How does a small antibody domain grip a surface where hydrophobic side chains lie among charged and polar ones? On this face of the ribonuclease VapC from Verrucomicrobiota, leucines, valines and a proline sit beside arginines, aspartates and asparagines. A binder has to cover the nonpolar groups without stranding the polar ones away from water.

The target sequence is: MNHWVFLDASFWIALRDKREPAHSRAVMLTRQLLNMRQGFVYTSFILAETYAYFCRSIPIRLQVLDDAEKNPVMRWEPVLAEDEQEARRLLRRYVDKSFSYCDALSMVVMRRLGLERVATFDDHFRQIGGFGLIGPETDYRQRY

The starting binder is a nanobody (VHH) of 112 residues: EVQLVESGGGLVQAGGSLRLSCVASGIDISDNLMAWYRQPPGNERDWVATIYGDETDYTDSVKGRFTVSRDNAKNTLYLQMNSLEPEDTATYYCWDFFNSIWGQGTLVTVSS

Co-folded model of the target and the binder:
Amino acid sequence: MNHWVFLDASFWIALRDKREPAHSRAVMLTRQLLNMRQGFVYTSFILAETYAYFCRSIPIRLQVLDDAEKNPVMRWEPVLAEDEQEARRLLRRYVDKSFSYCDALSMVVMRRLGLERVATFDDHFRQIGGFGLIGPETDYRQRY
Amino acid sequence: EVQLVESGGGLVQAGGSLRLSCVASGIDISDNLMAWYRQPPGNERDWVATIYGDETDYTDSVKGRFTVSRDNAKNTLYLQMNSLEPEDTATYYCWDFFNSIWGQGTLVTVSS
């Protein structure tokens, strides 16, 4: 799975809403992934979160469904019962961190699949470590 | 009706050239992230080229031989294919990333 990137809802939202401040960056990064023949992996939880975000924009909401069905660079991955068990253990271990159940599931699925990178504008994956971030402007001094 | 329609495919000898067109109707493709994909017989669709604004990108096997371009006034995407090889035989599709729509495809057959 080295050529696949886990797709977080914050990145998917930025990619599809032209009004998002990070839109142009999400498009640029997607083009770079295409040039490397890489693509996105997402779960139904990420799709659900992304779809819910666009509750007041029917055209964009339908476009998110079209991504799931037609987009050549997007691949669905099921969440397993074992993933959810491990996600709950992770959340209990990191009770002082401000990441969601979906974030924990995403990290667990990534580890199960051997995915090293996540497309996100959310800092939670940096806080846990072990993942490369595609999205934020990287300030090398802030990595530590 | 919203659609992308490819044309310009056909049978060509190795070393030859073709120009594919993708005409958009019902949507405006000006400055959109557009792509060409191709599907060789019995294989999956594979990325060929993208265009976004004035910037273009190509898969390694077509770089220097294929040129993607766009005519905003005609709402049309082009793929100029030169020095064609039998390995270029495929159905070619256009994809509009922002409108999430595929064309119907146009077949290119390159004979030895």

Residues are numbered sequentially along each chain, not by an antibody convention. Every complex described here is a model, and every binding outcome is a prediction drawn from it, not a measurement. Each mutant is made from the best design so far and compared with it.

We begin with S100Y, in the binder's CDR3 loop, where the serine only grazes target residues R16, Q63, D66, D67 and K70. The calculation strongly disfavors this mutant. It yields no reliable binding arrangement, so there are no new contacts to read. Light contact need not mean spare room, and the ring may simply be too large.

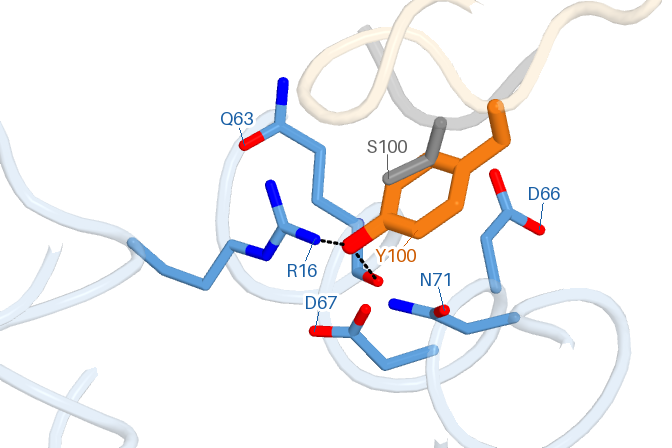
S100Y near target R16, Q63, D66, D67 and N71, with the old side chain in gray, the new one in orange and target residues in blue. In every panel, a dashed line is a polar contact in that particular model; the discussion ignores those that don't recur across predictions.

The replacement W95L, also in CDR3, removes a tryptophan that rests against target K70, N71 and P72. This mutant scores above the starting design and becomes the best design so far. Of those partners the leucine keeps only P72, but the binder's L33 now reaches target T30 and L34, and its W47 reaches target R37. In exchange, binder Y37 leaves target P72, and binder W102 loses its hydrogen bond to the target's K70 backbone. A smaller hydrophobic side chain probably lets the surrounding surfaces settle together.

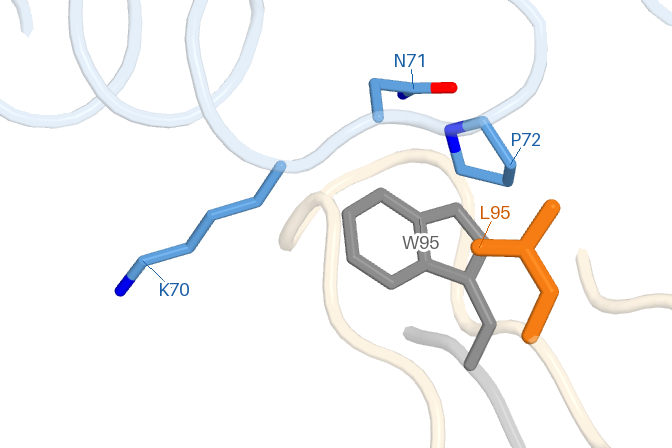
W95L beside target K70, N71 and P72.

With L95 in place, the binder's S100 lies against target D66 and N71 and hydrogen-bonds to D67 and N71. The replacement S100W is predicted to be very harmful. No dependable complex emerges, plausibly because the bulky indole cannot fit where the small hydroxyl makes its bonds.

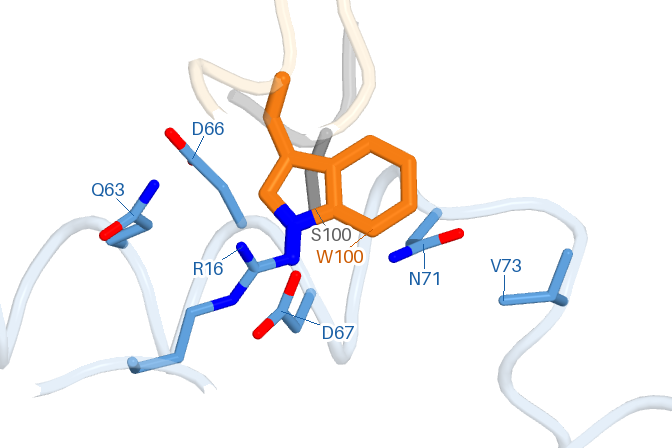
S100W with target R16, Q63, D66, D67, N71 and V73.

In CDR2, T59Y replaces a threonine that hydrogen-bonds to target R37. The mutant scores below the best design so far. Tyrosine lies against the arginine without forming that bond, and binder L33 loses touch with target T30. The added surface seems a poor trade for a well-placed polar contact.

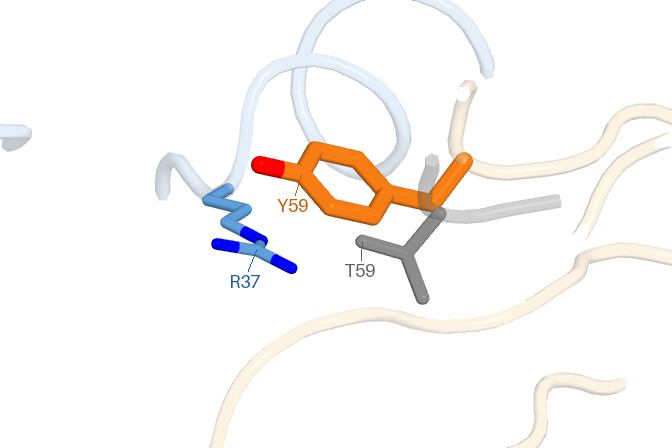
T59Y next to target R37.

Nearby in CDR2, T56W changes a residue that just brushes target R31. The calculation disfavors it. The tryptophan finds no lasting partner on the target, although binder F97 gains contact with target M74. The contacts do not explain the drop, but a large hydrophobic group left without a partner has little to offer.

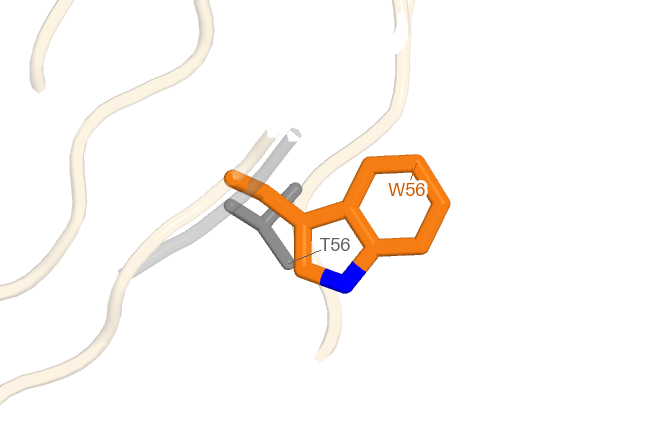
T56W, with no target residue close enough to be drawn.

S100P returns to the CDR3 serine and its hydrogen bonds to target D67 and N71. This replacement is predicted to be harmful. Proline still fits against target D66 and D67, but it has neither a hydroxyl nor a backbone NH to donate a bond. Binder N32 and F98 pick up target K18 and binder Y37 regains P72, while the contacts that L33 and W47 gained with W95L disappear. Compactness may preserve the complex without making up for the missing bonds.

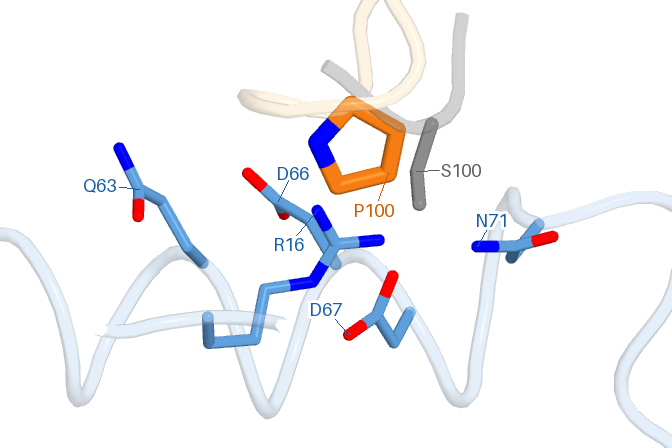
S100P among target R16, Q63, D66, D67 and N71.

S100E puts a longer, negatively charged side chain in place of the same hydrogen-bonding serine. It scores far below the best design so far, and the model cannot place the binder with confidence. Extra length is a likely problem, perhaps compounded by repulsion from target D66 and D67.

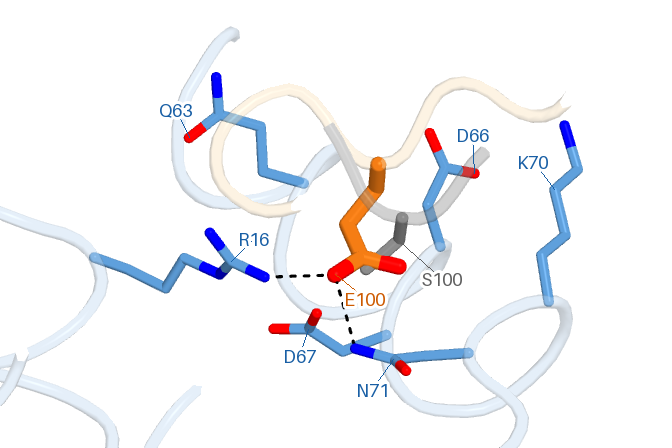
S100E with target R16, Q63, D66, D67, K70 and N71.

The binder's F98, in CDR3, leans on target V27 and makes a backbone hydrogen bond to target R16. Replacing it with aspartate, F98D, is predicted to be harmless, though it brings no clear gain and is not kept. The aspartate only skims target R16 and Q63, while binder F97 gains target M74. In this arrangement the ring at 98 apparently contributes little, or its loss is offset elsewhere.

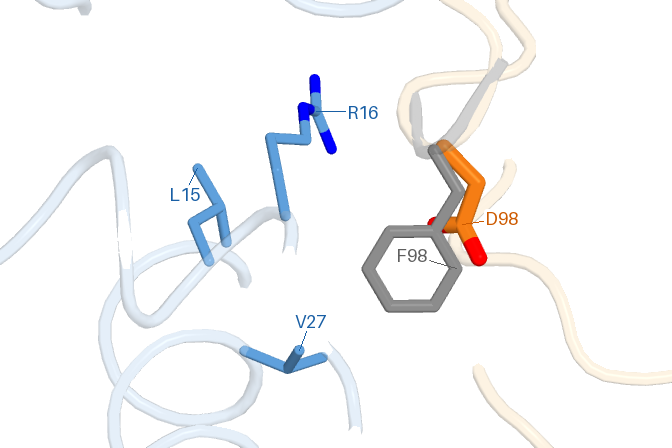
F98D near target L15, R16 and V27.

S100L offers a branched hydrocarbon in place of the serine that bonds to target D67 and N71. The calculation disfavors it heavily and finds no trustworthy complex. Leucine is neither charged nor aromatic, so the best common explanation is that this polar spot has little room for anything much larger than serine.

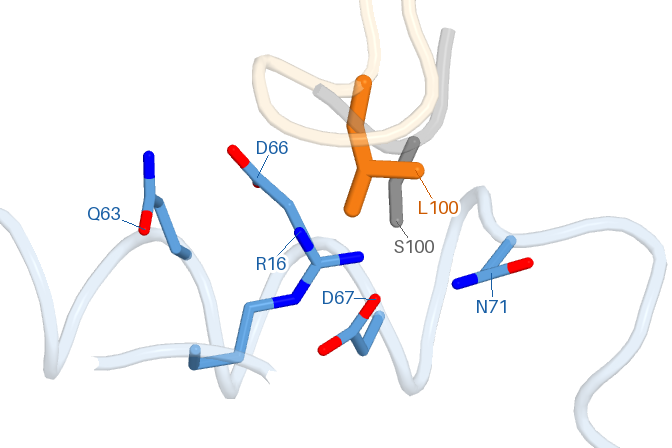
S100L among target R16, Q63, D66, D67 and N71.

L95F restores an aromatic ring where the binder's leucine touches target P72. The mutant scores far below the best design so far. Phenylalanine reaches target N71 as well as P72, and new hydrogen bonds join binder S100 to target Q63 and binder W102 to the target's K70 backbone. However, binder L33 loses target T30, and S100 no longer nestles against N71. A flat ring may seat less well than leucine, but the contacts do not explain so large a penalty, given that the bigger tryptophan is tolerated.

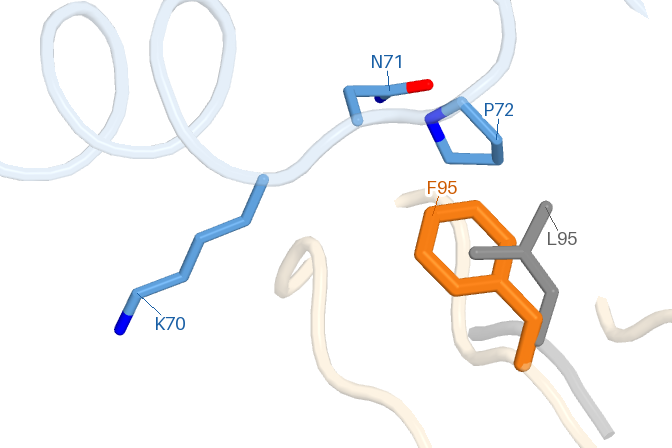
L95F beside target K70, N71 and P72.

L95N tests a polar side chain of roughly leucine's size against the same target proline. It is predicted to be severely harmful, with no convincing bound arrangement. An amide is costly to remove from water, and the ring of target P72 offers it no hydrogen bond in return, which suggests that this position needs hydrophobic character.

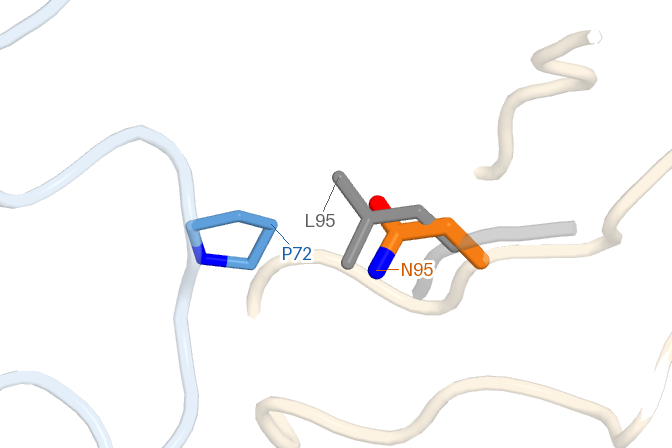
L95N next to target P72.

In CDR2, the binder's D57 forms a salt bridge with target R31 and both touches and hydrogen-bonds to target N35. D57Y is strongly disfavored by the calculation. Tyrosine retains the interactions with N35 but cannot form the salt bridge. Binder L33 also loses target T30 and R31, and a salt bridge between binder D46 and target R37 breaks, although binder W102 regains its bond to the target backbone. The negative charge appears to hold this region in place.

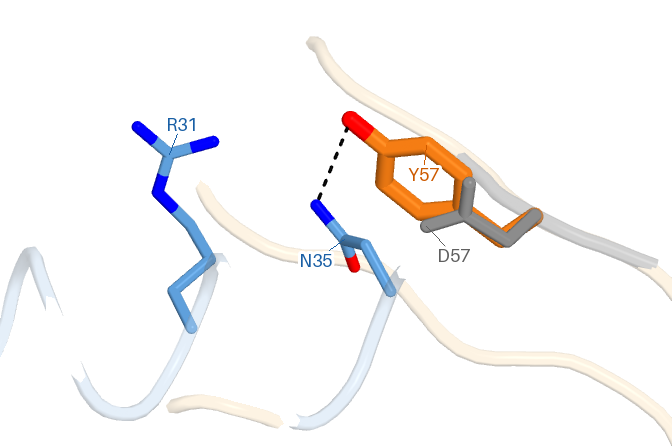
D57Y with target R31 and N35, the old binder laid onto the new pose.

D57H swaps the same aspartate, the partner of target R31 and N35, for a smaller ring than tyrosine's. This mutant also scores far below the best design so far. The binder shifts, leaving histidine only faintly in touch with target R37 and bringing binder Y52 against target N35. Binder L33, D46 and W102 change as they do in D57Y. Both replacements remove the carboxylate, supporting the inference that this pose depends on pairing it with target R31.

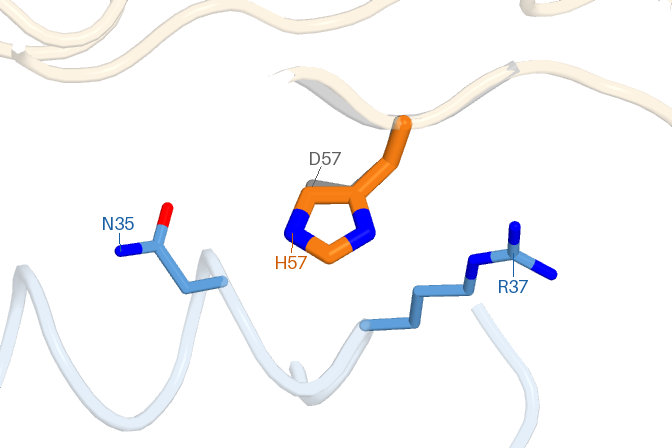
D57H with target N35 and R37, the old binder laid onto the new pose.

Y52A trims a CDR2 tyrosine that covers target V27 and R31. The replacement is predicted to be harmful. Alanine hardly reaches R31, and no other contact compensates, so the ring probably provides useful cover for the valine and the long arginine side chain.

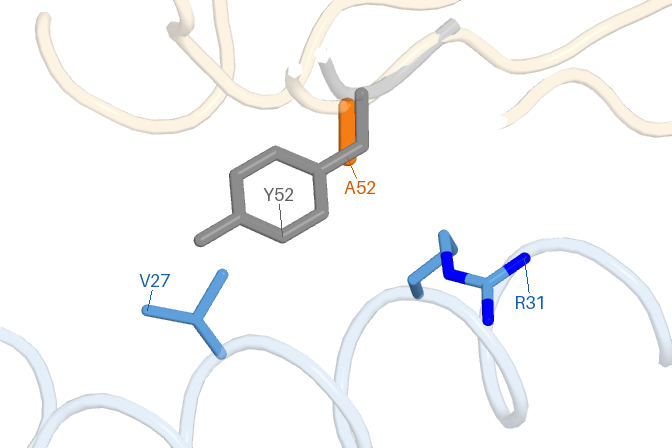
Y52A near target V27 and R31.

F97G removes a CDR3 side chain that sits among target L15, T30, F40, N71 and V73, at a position whose backbone hydrogen-bonds to target R16. The calculation favors this mutant, which becomes the best design so far and carries L95 forward. The binder shifts, and the glycine backbone bonds to target N71. In CDR1, the D31 backbone bonds to target N35, N32 bonds to target R31, and L33 trades target T30 and R31 for V73. The salt bridge from binder D46 to target R37 is lost.

The hydrophobic patch does not go bare, because binder F98 now lies against target L15, V27, T30, R31 and L34. Glycine's small size and flexibility probably allow the loop to reseat with the neighboring ring in that patch.

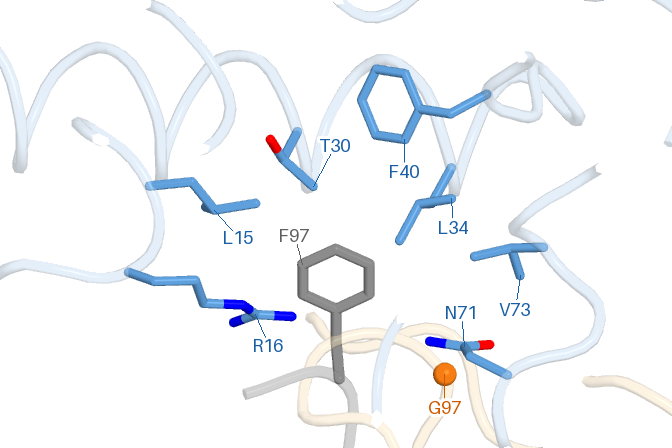
F97G with target L15, R16, T30, L34, F40, N71 and V73.

G97L adds a side chain back to the glycine whose backbone bonds to target N71. It scores far below the best design so far. Leucine keeps that bond and touches target P72, but binder D31 loses its bond to target N35 and binder L33 leaves target V73. Binder Y52 moves from target R37 to R31, while binder W47 and E55 gain target R37 and N35, respectively. As with phenylalanine, bulk here seems to obstruct the fit that glycine allows.

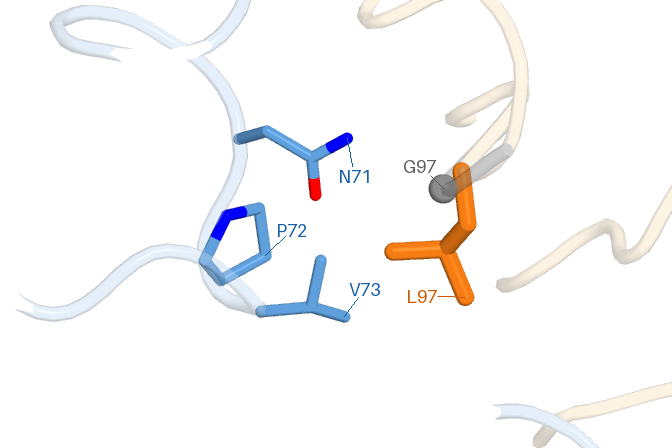
G97L beside target N71, P72 and V73.

The best design overall combines W95L and F97G, and it scores far above the start, with a confidently modeled interface.

Its sequence is: EVQLVESGGGLVQAGGSLRLSCVASGIDISDNLMAWYRQPPGNERDWVATIYGDETDYTDSVKGRFTVSRDNAKNTLYLQMNSLEPEDTATYYCLDGFNSIWGQGTLVTVSS

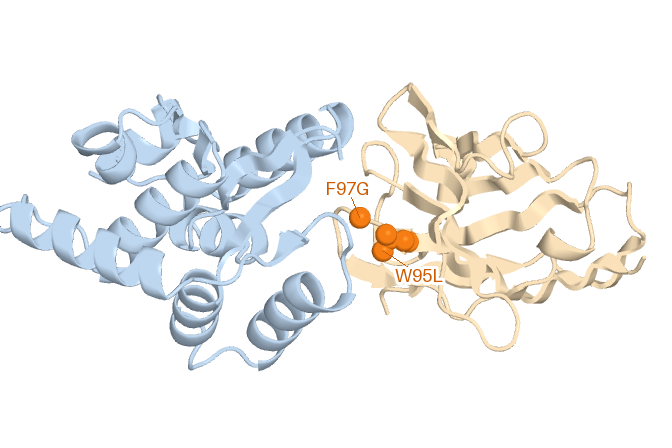
The whole final complex, with the target in pale blue, the binder in pale orange and the side chains that differ from the start as orange spheres.

For this target, the predictions favor a compact CDR3 with its hydrophobic groups carefully placed. Binder position 95 is best served by leucine, which joins framework Y37 and W102 around target P72. Position 97 favors glycine, with F98 covering the patch around target L15 and V27 while binder L33 meets target L34 and V73. Position 100 favors serine, small enough to fit and able to bond to target D67 and N71. Around this core, the binder's D31 and G53 backbones bond to target N35, its N32 bonds to target R31, and its Y52 and E55 engage target R37.

The calculations argue against larger side chains or proline at binder position 100, an amide or aromatic ring at 95, bulk at 97, and the aromatic replacements tried at 56, 57 and 59. They also favor keeping tyrosine at 52. The CDR2 results, like the tolerance of F98D, come from the pose before F97G and may not transfer: in the final model, binder D57 and T59 no longer make their earlier contacts, while F98 is central. Above all, the predictions favor side chains that let the whole binder seat well, even when they touch less of the target themselves.